Nanobody edits against a bacterial iron-sulfur cluster assembly protein

The target is a bacterial iron-sulfur cluster assembly protein with this sequence: MFDPNKPIVTLTDKAALHVQSLMNKAESDVIGLRVGIKTTGCSGMQYDVQFATEQKPFEDKVEEKGVTLFIDPTAVMFLIGSEMDWQEDKFAARFVFNNPNEIARCGCGESFSVAS

The binder is a nanobody, which starts as: QVQLQESGGGLVQAGGSLRLSCTTSGFLSIGSIMSWFRQAPGEEREFVGAILGGGGSTDYADSVKGRFTISRDNAKNTFYLQMNSLKTEDTAVYYCARIEFTSLTSGYYVWGQGTQVTVSS

In silico complex, binder last:
Amino acid sequence: MFDPNKPIVTLTDKAALHVQSLMNKAESDVIGLRVGIKTTGCSGMQYDVQFATEQKPFEDKVEEKGVTLFIDPTAVMFLIGSEMDWQEDKFAARFVFNNPNEIARCGCGESFSVAS
Amino acid sequence: QVQLQESGGGLVQAGGSLRLSCTTSGFLSIGSIMSWFRQAPGEEREFVGAILGGGGSTDYADSVKGRFTISRDNAKNTFYLQMNSLKTEDTAVYYCARIEFTSLTSGYYVWGQGTQVTVSS
Repeated sequence: MFDPNKPIVTLTDKAALHVQSLMNKAESDVIGLRVGIKTTGCSGMQYDVQFATEQKPFEDKVEEKGVTLFIDPTAVMFLIGSEMDWQEDKFAARFVFNNPNEIARCGCGESFSVAS
Repeated sequence: QVQLQESGGGLVQAGGSLRLSCTTSGFLSIGSIMSWFRQAPGEEREFVGAILGGGGSTDYADSVKGRFTISRDNAKNTFYLQMNSLKTEDTAVYYCARIEFTSLTSGYYVWGQGTQVTVSS
């Protein structure tokens, strides 16, 4: 059961810094990032992130650490309880979502599956 | 291409202080992030801290919070890492880095050459 006092998605300080960097480079009509799920990749689902210029109907809004995320309603069940982080490896860095409901992740970290 | 050069490394006693500098040959926008990383022998590079180019926002690894401070000098196009209360485990090569985004969700770091910091007991 979700906690109504806790955001659907949280962010680490590192992730918030990198989102702020993107927002500072974005066009002036961008107000946040939209986080969703699309069917693709190794396990059939992938996190989808886009610039948002408006809140769409039925989206949840997360305002944390100076950043704004809009959560696609079709993605809420896959994202609830997740922590957005900025993860670095030897040659590259990327946003990742650490999702407690996830049972598999592609080696690239962009695809996942959940328990049925 | 933007080039990054660290300076200010050296040998220091435990409990001491040292200030590293990172100078850049290129222009830094307010959206750029300048980061410090370190790498001890036989270990992977580890995040130390970062500052947003427009100022104000910083982030630090837990192991250095309260001891290390990142700052900038807008007039000199220079970023600093002030290291206080140094410990022997802070011994490492320190790298200045800048993130180059390749997409909304990923990027890579452009690295400086590194400067050695050695903390003796």

The site has a helical side, running from the target's Asp13 to Lys25, and a side made of strands and a loop, including Val49 to Phe51, Trp86, Glu88 and Phe91 to Phe95. The nanobody's first two binding loops, CDR1 and CDR2, meet the helix, while CDR3 reaches across to the strands. Residues are numbered sequentially along each chain, without an antibody numbering scheme.

All structures and outcomes here are computed, and none comes from an experiment. Each mutant is made from, and compared with, the working design, meaning the best one so far.

What does Ile30Thr/Gly31Lys in CDR1 do to the starting design? The mutant ranks far worse. Ile30 only grazes the target's Asn24, while the backbone of Gly31 hydrogen bonds to the target's Ser21. A long, charged lysine may be hard to fit so close to the helix, but the mutant has no reliable model, and either edit could be responsible.

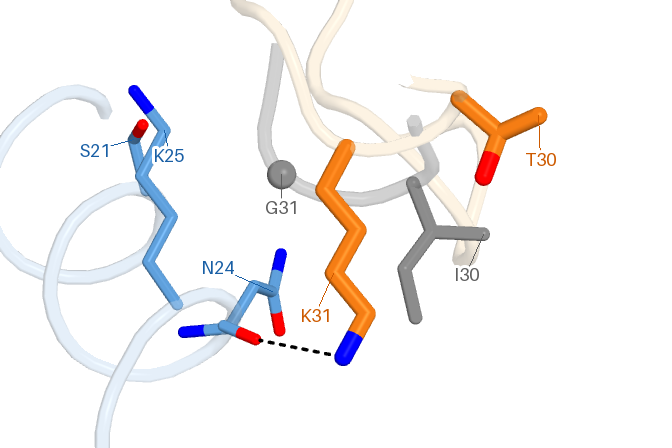
Ile30Thr/Gly31Lys beside the target's Ser21, Asn24 and Lys25, with old side chains gray, new ones orange and target residues blue. These views use one predicted model apiece and draw its polar contacts as dashes; the discussion ignores those that don't recur across predictions.

How does Ser32Glu/Tyr109Ile fare? Predicted affinity is lower. Ser32 makes only glancing contact with the target's Lys25, whereas Tyr109 in CDR3 hydrogen bonds to the target's Trp86 and lies against its Glu88 and Ala93. Isoleucine has neither the ring nor the hydroxyl, which makes it the likelier cause, though the new contacts are uncertain.

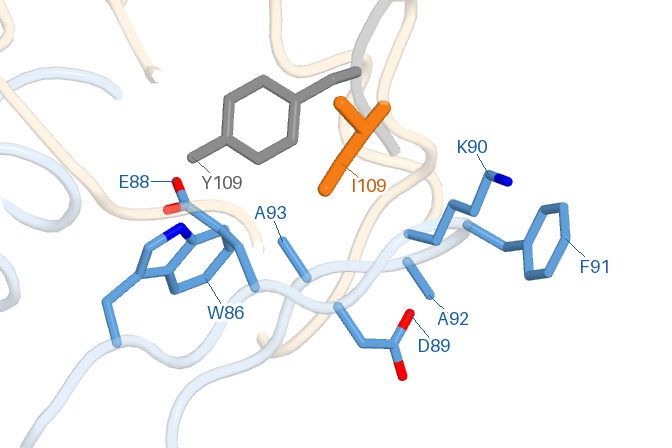
Tyr109Ile with target residues including Trp86, Glu88 and Ala93.

What follows from Ile33Glu/Ser57Phe? Computed binding goes down sharply. Ile33 in CDR1 rests on Leu17, His18 and Ser21 of the target helix, and Ser57 in CDR2 hydrogen bonds to the target's Gln20. The mutant cannot be placed with confidence, and both edits are suspect: glutamate brings charge to a partly hydrophobic patch, and phenylalanine removes a polar group while adding bulk.

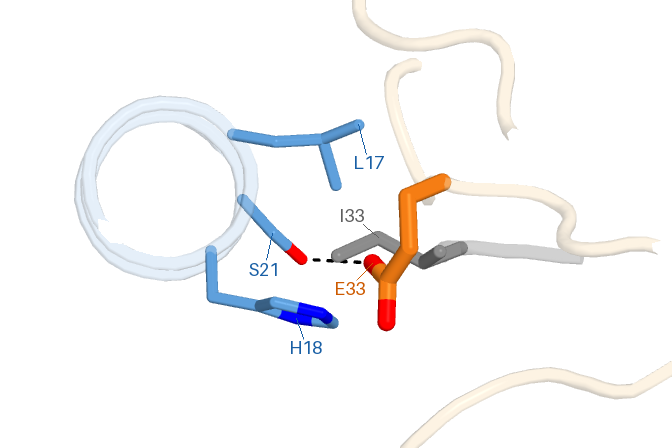
Ile33Glu facing the target's Leu17, His18 and Ser21.

Where does Gly31Gln/Ser106Leu stand? It ranks far below the working design, with no trustworthy bound structure. Glutamine adds a side chain where the binder's backbone meets the target's Ser21. Leucine replaces a small polar CDR3 residue lying against the target's Arg94. Crowding at either spot could explain the loss.

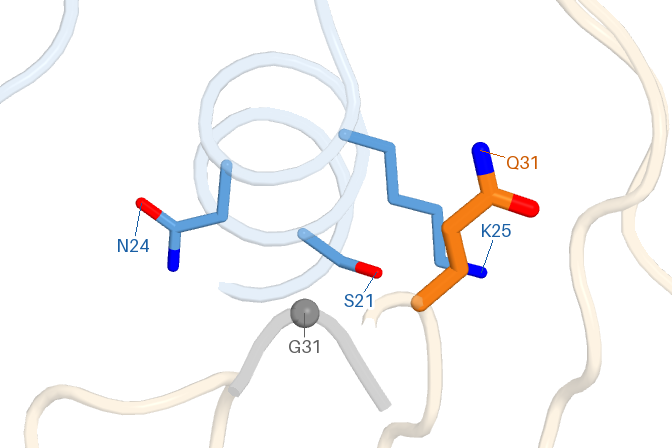
Gly31Gln laid onto the working design's pose, near the target's Ser21, Asn24 and Lys25.

What happens with Ile99Leu/Phe101Tyr in CDR3? Predicted affinity is about the same, and the edits are not kept. Leu99 touches the target's Trp86 just as isoleucine does. Phe101 sits among the target's His18, Leu22 and Trp86. Tyrosine keeps the Leu22 and Trp86 contacts, reaches Lys25, and hydrogen bonds to Ser21 and the backbone of His18. The binder's Thr105 also gains packing against the target's Phe95. The new hydrogen bonds may only repay the cost of taking a hydroxyl out of water, so a richer set of contacts need not mean a better design.

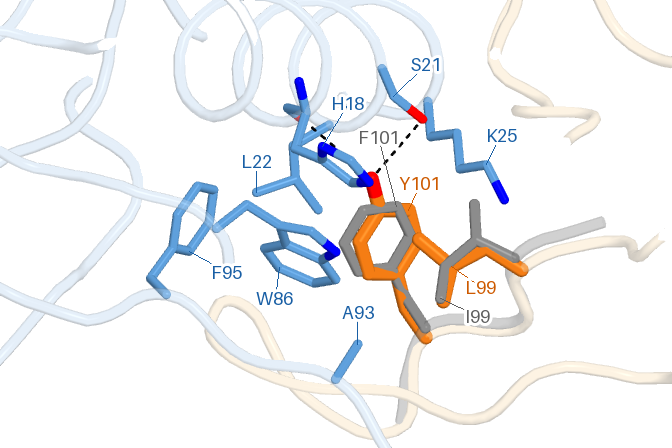
Ile99Leu/Phe101Tyr among the target's His18, Ser21, Leu22, Lys25 and Trp86.

What is the effect of Tyr109Phe alone? The mutant ranks far worse. Phenylalanine retains the ring that lies against the target's Glu88 and Ala93 but lacks the hydroxyl for bonding to its Trp86. Although the new arrangement is uncertain, so large a loss from one oxygen atom suggests that this hydrogen bond helps hold CDR3 in place.

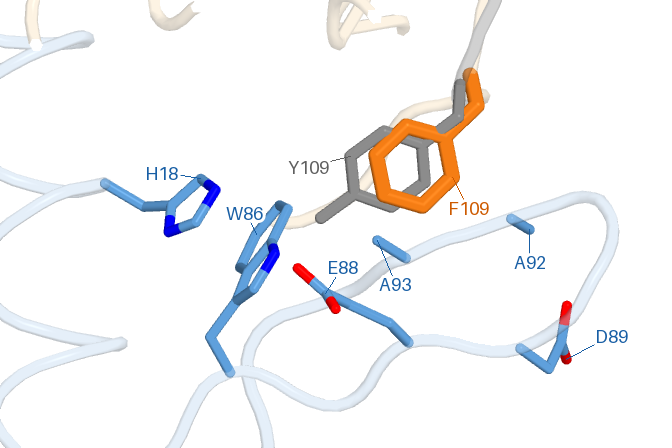
Tyr109Phe near the target's His18, Trp86, Glu88 and Ala93.

How does the design respond to Gly107Ser? Computed binding goes down a long way, and no dependable complex emerges. Gly107 pairs backbone to backbone with the target's Ala93, much as neighbouring strands do in a sheet. Glycine can approach closely and adopt backbone angles that other residues resist, so even a small side chain probably disturbs this pairing.

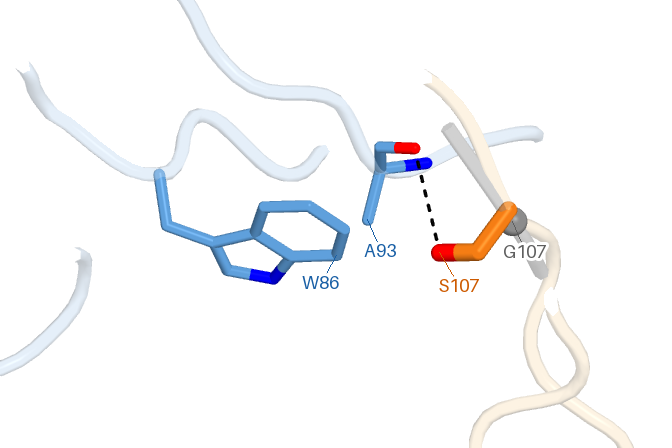
Gly107Ser next to the target's Trp86 and Ala93.

What about Tyr109Met? Predicted affinity is much lower. Methionine is flexible and hydrophobic, and it replaces neither tyrosine's hydroxyl at the target's Trp86 nor its flat face against Glu88 and Ala93. Its own contacts are unresolved, but it shares the missing hydroxyl with isoleucine and phenylalanine, which points to a common cause.

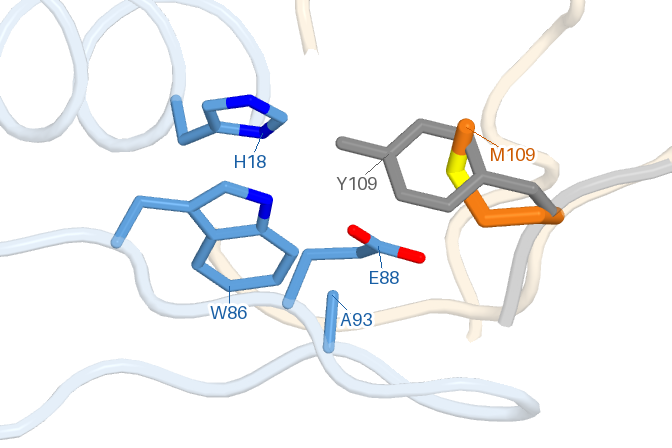
Tyr109Met superposed on the working design's pose, with the target's His18, Trp86, Glu88 and Ala93.

How does Gly31Glu rank by itself? It comes out far worse, showing that an edit at position 31 is enough for a large loss. The target's Lys25 is nearby and might seem a partner for glutamate, yet the mutant finds no convincing placement. The side chain may be too large to let the binder's backbone keep its bond to the target's Ser21.

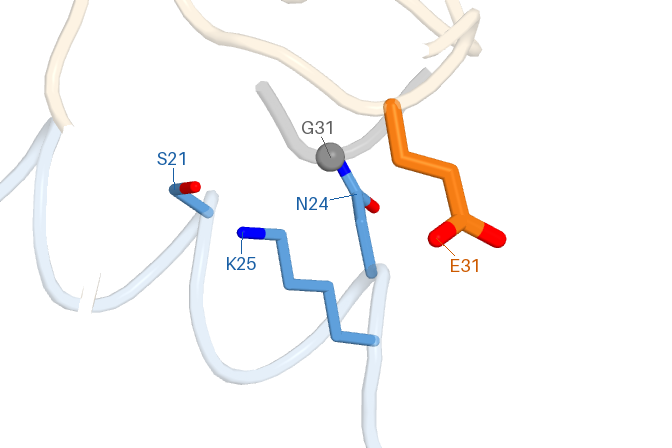
Gly31Glu beside the target's Ser21, Asn24 and Lys25.

What comes of Gly31Trp/Phe101Val? Computed binding drops steeply. Tryptophan puts the largest side chain at the close approach to the target's Ser21, while valine is probably too short to span the target's His18, Leu22 and Trp86 as phenylalanine does. With the edits made together and the structure in doubt, their effects cannot be separated.

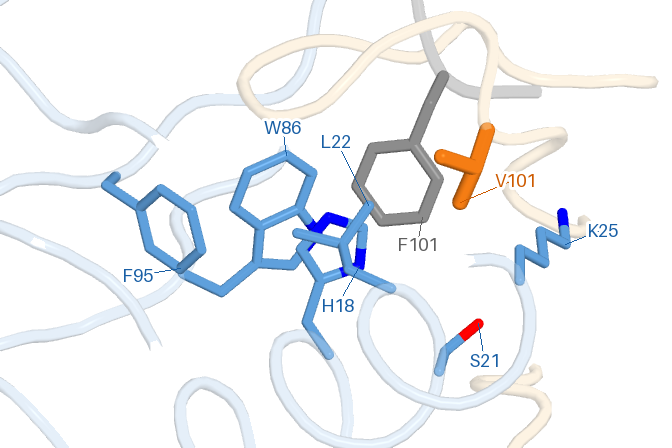
Phe101Val with target residues including His18, Leu22, Trp86 and Phe95.

Does Gly31Asn/Leu52His move the ranking? It does, and the mutant is far worse, with no clear binding geometry. Leu52 in CDR2 lies over the target's Gln20 and Ser21, so both edits bear on the same stretch of helix. Histidine is more polar and differently shaped, and asparagine may crowd the backbone bond to Ser21. Either might suffice.

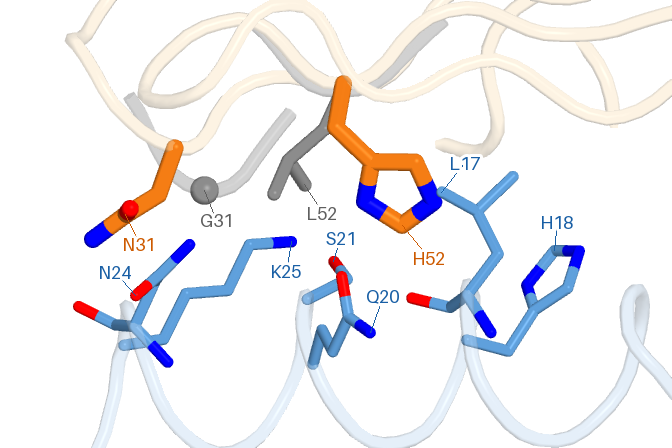
Gly31Asn/Leu52His laid onto the working design's pose, along the target helix from Leu17 to Lys25.

What does Ile99Arg do? Predicted affinity is far lower. Ile99 makes a hydrophobic contact with the target's Trp86. Arginine can stack on tryptophan, but it needs room and a way to satisfy its charge. This spot plausibly offers neither, though the prediction is too uncertain to show where the arginine goes.

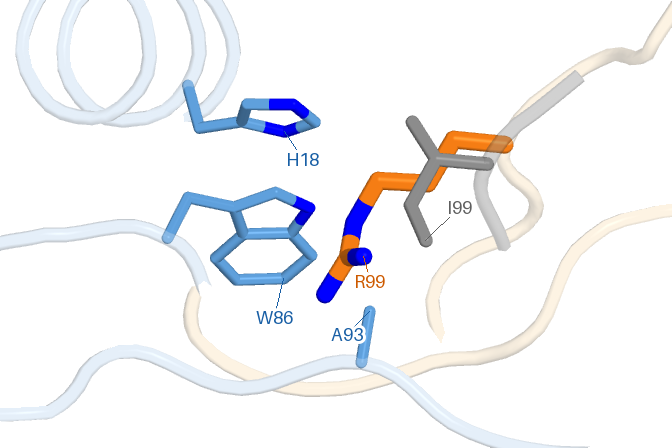
Ile99Arg superposed on the working design's pose, near the target's His18, Trp86 and Ala93.

How does Phe101Asn/Thr105Arg compare? It ranks much worse and yields no reliable interface. Asparagine removes the ring that covers the target's Leu22 and Trp86. Thr105 touches the target's Val49 and pairs with the backbone of its Phe95, an arrangement a long arginine could upset. Both mutants lacking a ring at 101 fare badly, but each carries a second edit.

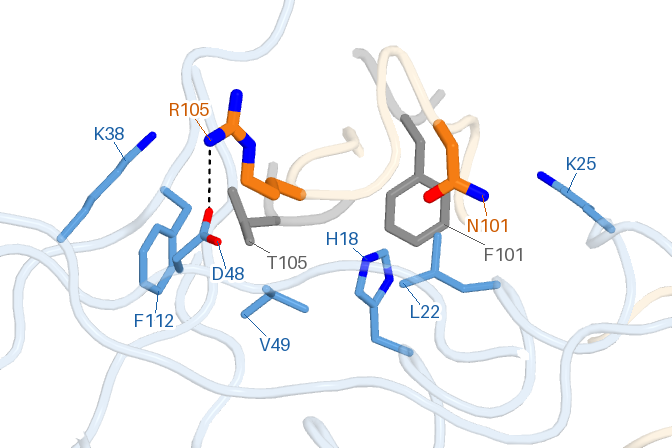
Phe101Asn/Thr105Arg with target residues including His18, Leu22, Asp48 and Val49.

What is the result of Ile99Leu/Thr105Ser? Computed binding goes up, and this mutant becomes the working design. Leu99 still meets the target's Trp86, and Ser105 keeps both the contact with the target's Val49 and the backbone bond to its Phe95. The contacts therefore do not explain the gain. Both edits remove a branch next to the backbone, which may let CDR3 settle more comfortably, but neither is tested alone.

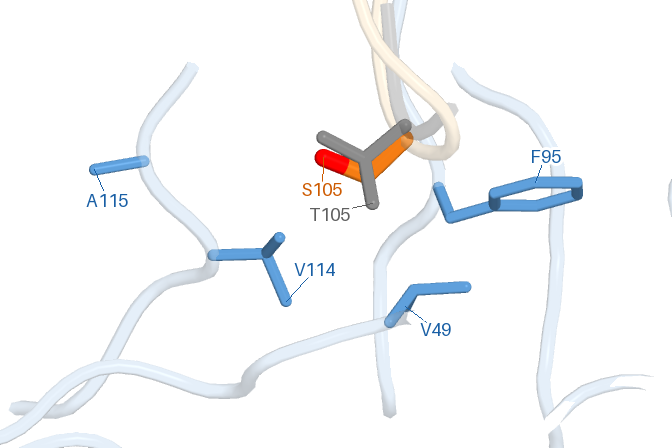
Thr105Ser near the target's Val49, Phe95, Val114 and Ala115.

Where does Thr58Phe/Ser106Tyr fall? It ranks far worse than the new working design. Thr58 in CDR2 only brushes the target's Leu17, and Ser106 lies against the target's Arg94. Aromatic rings could in principle enlarge both contacts, but no credible complex is predicted. Together with the earlier leucine mutant, this hints at limited room at 106, although neither mutant isolates that position.

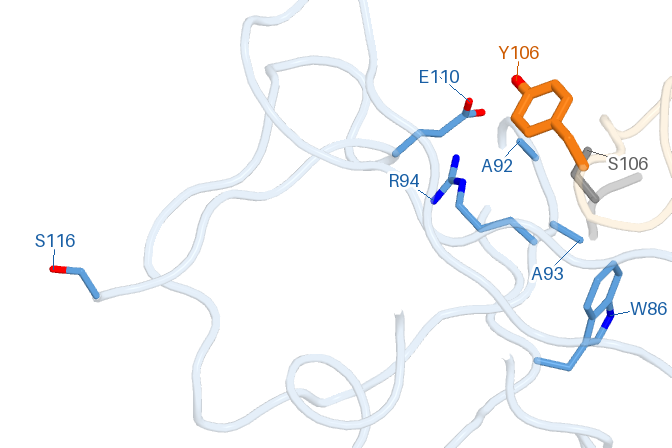
Ser106Tyr with target residues including Ala92, Ala93 and Arg94.

What does Gly31Glu/Gly107Ala bring? Predicted affinity is much lower, and the binder's position is unresolved. Both glycines make backbone hydrogen bonds, to the target's Ser21 and Ala93 respectively. Gly31Glu alone is already very costly in the starting design, so this result says little about alanine at 107.

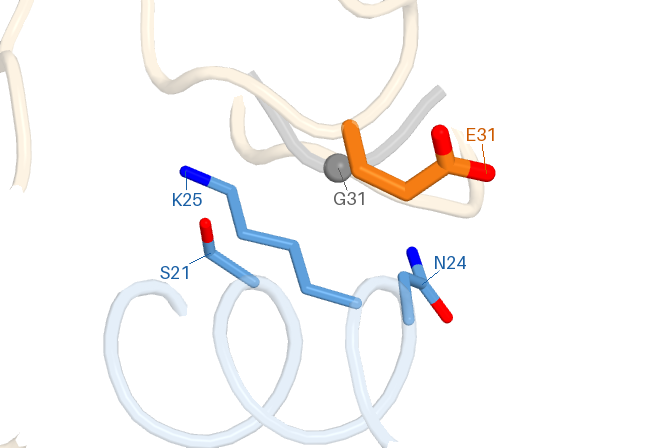
Gly31Glu laid onto the working design's pose, by the target's Ser21, Asn24 and Lys25.

How does Gly31Ser/Gly53Val turn out? It ranks better, and both edits join the working design. Ser31 keeps the backbone bond to the target's Ser21 and adds packing against its Asn24 and Lys25. Serine may be small enough to fit where larger residues do not. Position 53 in CDR2 has no steady target contact before or after, but valine could shape the loop, so the credit cannot be assigned. The binder's Ser57 loses its hydrogen bond to the target's Gln20, which suggests that bond is dispensable.

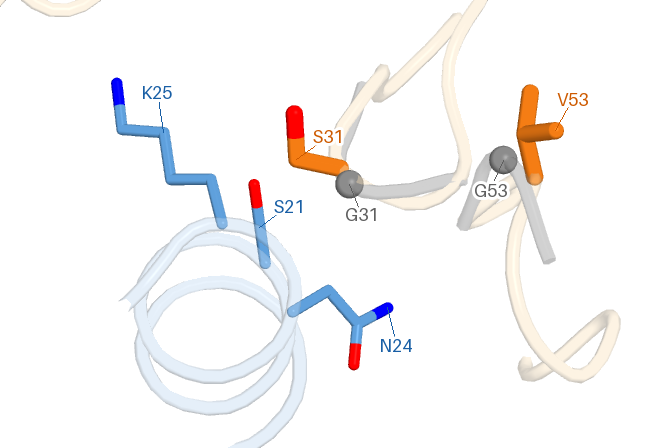
Gly31Ser/Gly53Val with the target's Ser21, Asn24 and Lys25.

What changes with Asp59Tyr in CDR2? Predicted affinity is higher, and the edit is carried forward. Asp59 lies against the target's Asp13 and Lys14, with its negative charge close to that of Asp13. Tyrosine touches the same residues while carrying no charge, so relief of repulsion is a likely reason, perhaps helped by the ring's broader surface. Elsewhere, the binder's Phe47 gains contact with the target's Glu88, and its Phe101 loses contact with the target's Ser21.

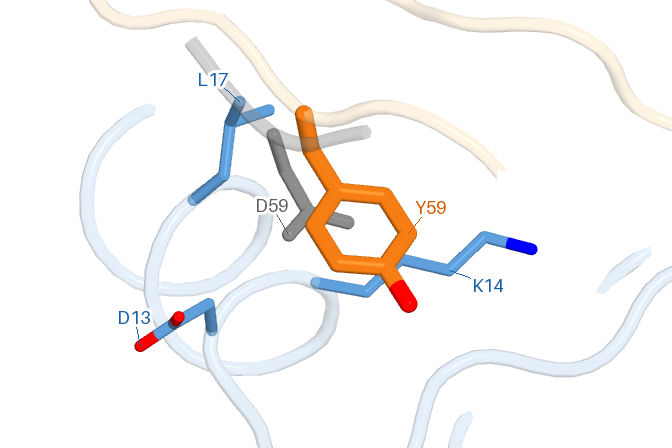
Asp59Tyr facing the target's Asp13, Lys14 and Leu17.

What difference does Ile33Val make? Computed binding goes down sharply, so the working design keeps isoleucine. Valine is just one carbon smaller, yet the mutant has no well-defined bound position. Isoleucine presumably fills the space against the target's Leu17, His18 and Ser21 closely enough that hydrophobic character alone cannot replace it.

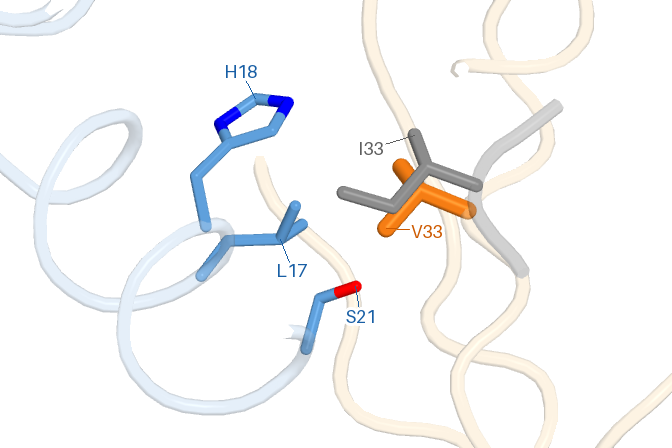
Ile33Val beside the target's Leu17, His18 and Ser21.

The best design overall carries Gly31Ser/Gly53Val/Asp59Tyr/Ile99Leu/Thr105Ser. It ranks far better than the start, and its interface is predicted with confidence. Its sequence is: QVQLQESGGGLVQAGGSLRLSCTTSGFLSISSIMSWFRQAPGEEREFVGAILVGGGSTYYADSVKGRFTISRDNAKNTFYLQMNSLKTEDTAVYYCARLEFTSLSSGYYVWGQGTQVTVSS

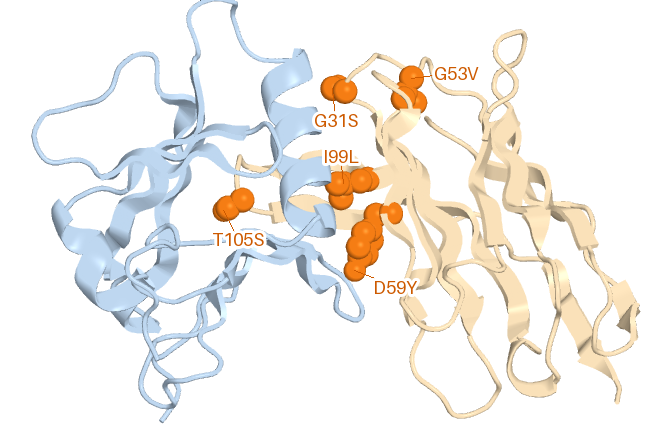
The whole final complex, with the target pale blue, the binder pale orange and side chains that differ from the start as orange spheres.

Along the target helix, the predictions favor a close fit. The binder does best with isoleucine at 33 against the target's Leu17, His18 and Ser21, and with a very small residue at 31, serine or glycine, whose backbone can bond to Ser21. At binder position 59, neutral tyrosine is preferred to aspartate beside the target's Asp13. The best design also keeps Leu52 on the helix and has valine at 53, though their separate contributions are unknown.

In CDR3, the predictions favor leucine or isoleucine at 99 and an aromatic ring at 101, both against the target's Trp86, with tyrosine at 109 to hydrogen bond to that same residue. Small residues suit the stretch that follows the target's Ala93 to Phe95: serine or threonine at 105, serine at 106 and glycine at 107. The edits to avoid are those that shorten Ile33, put anything larger than serine at 31, bring arginine to 99, add bulk along the backbone pairing, or remove the hydroxyl of Tyr109.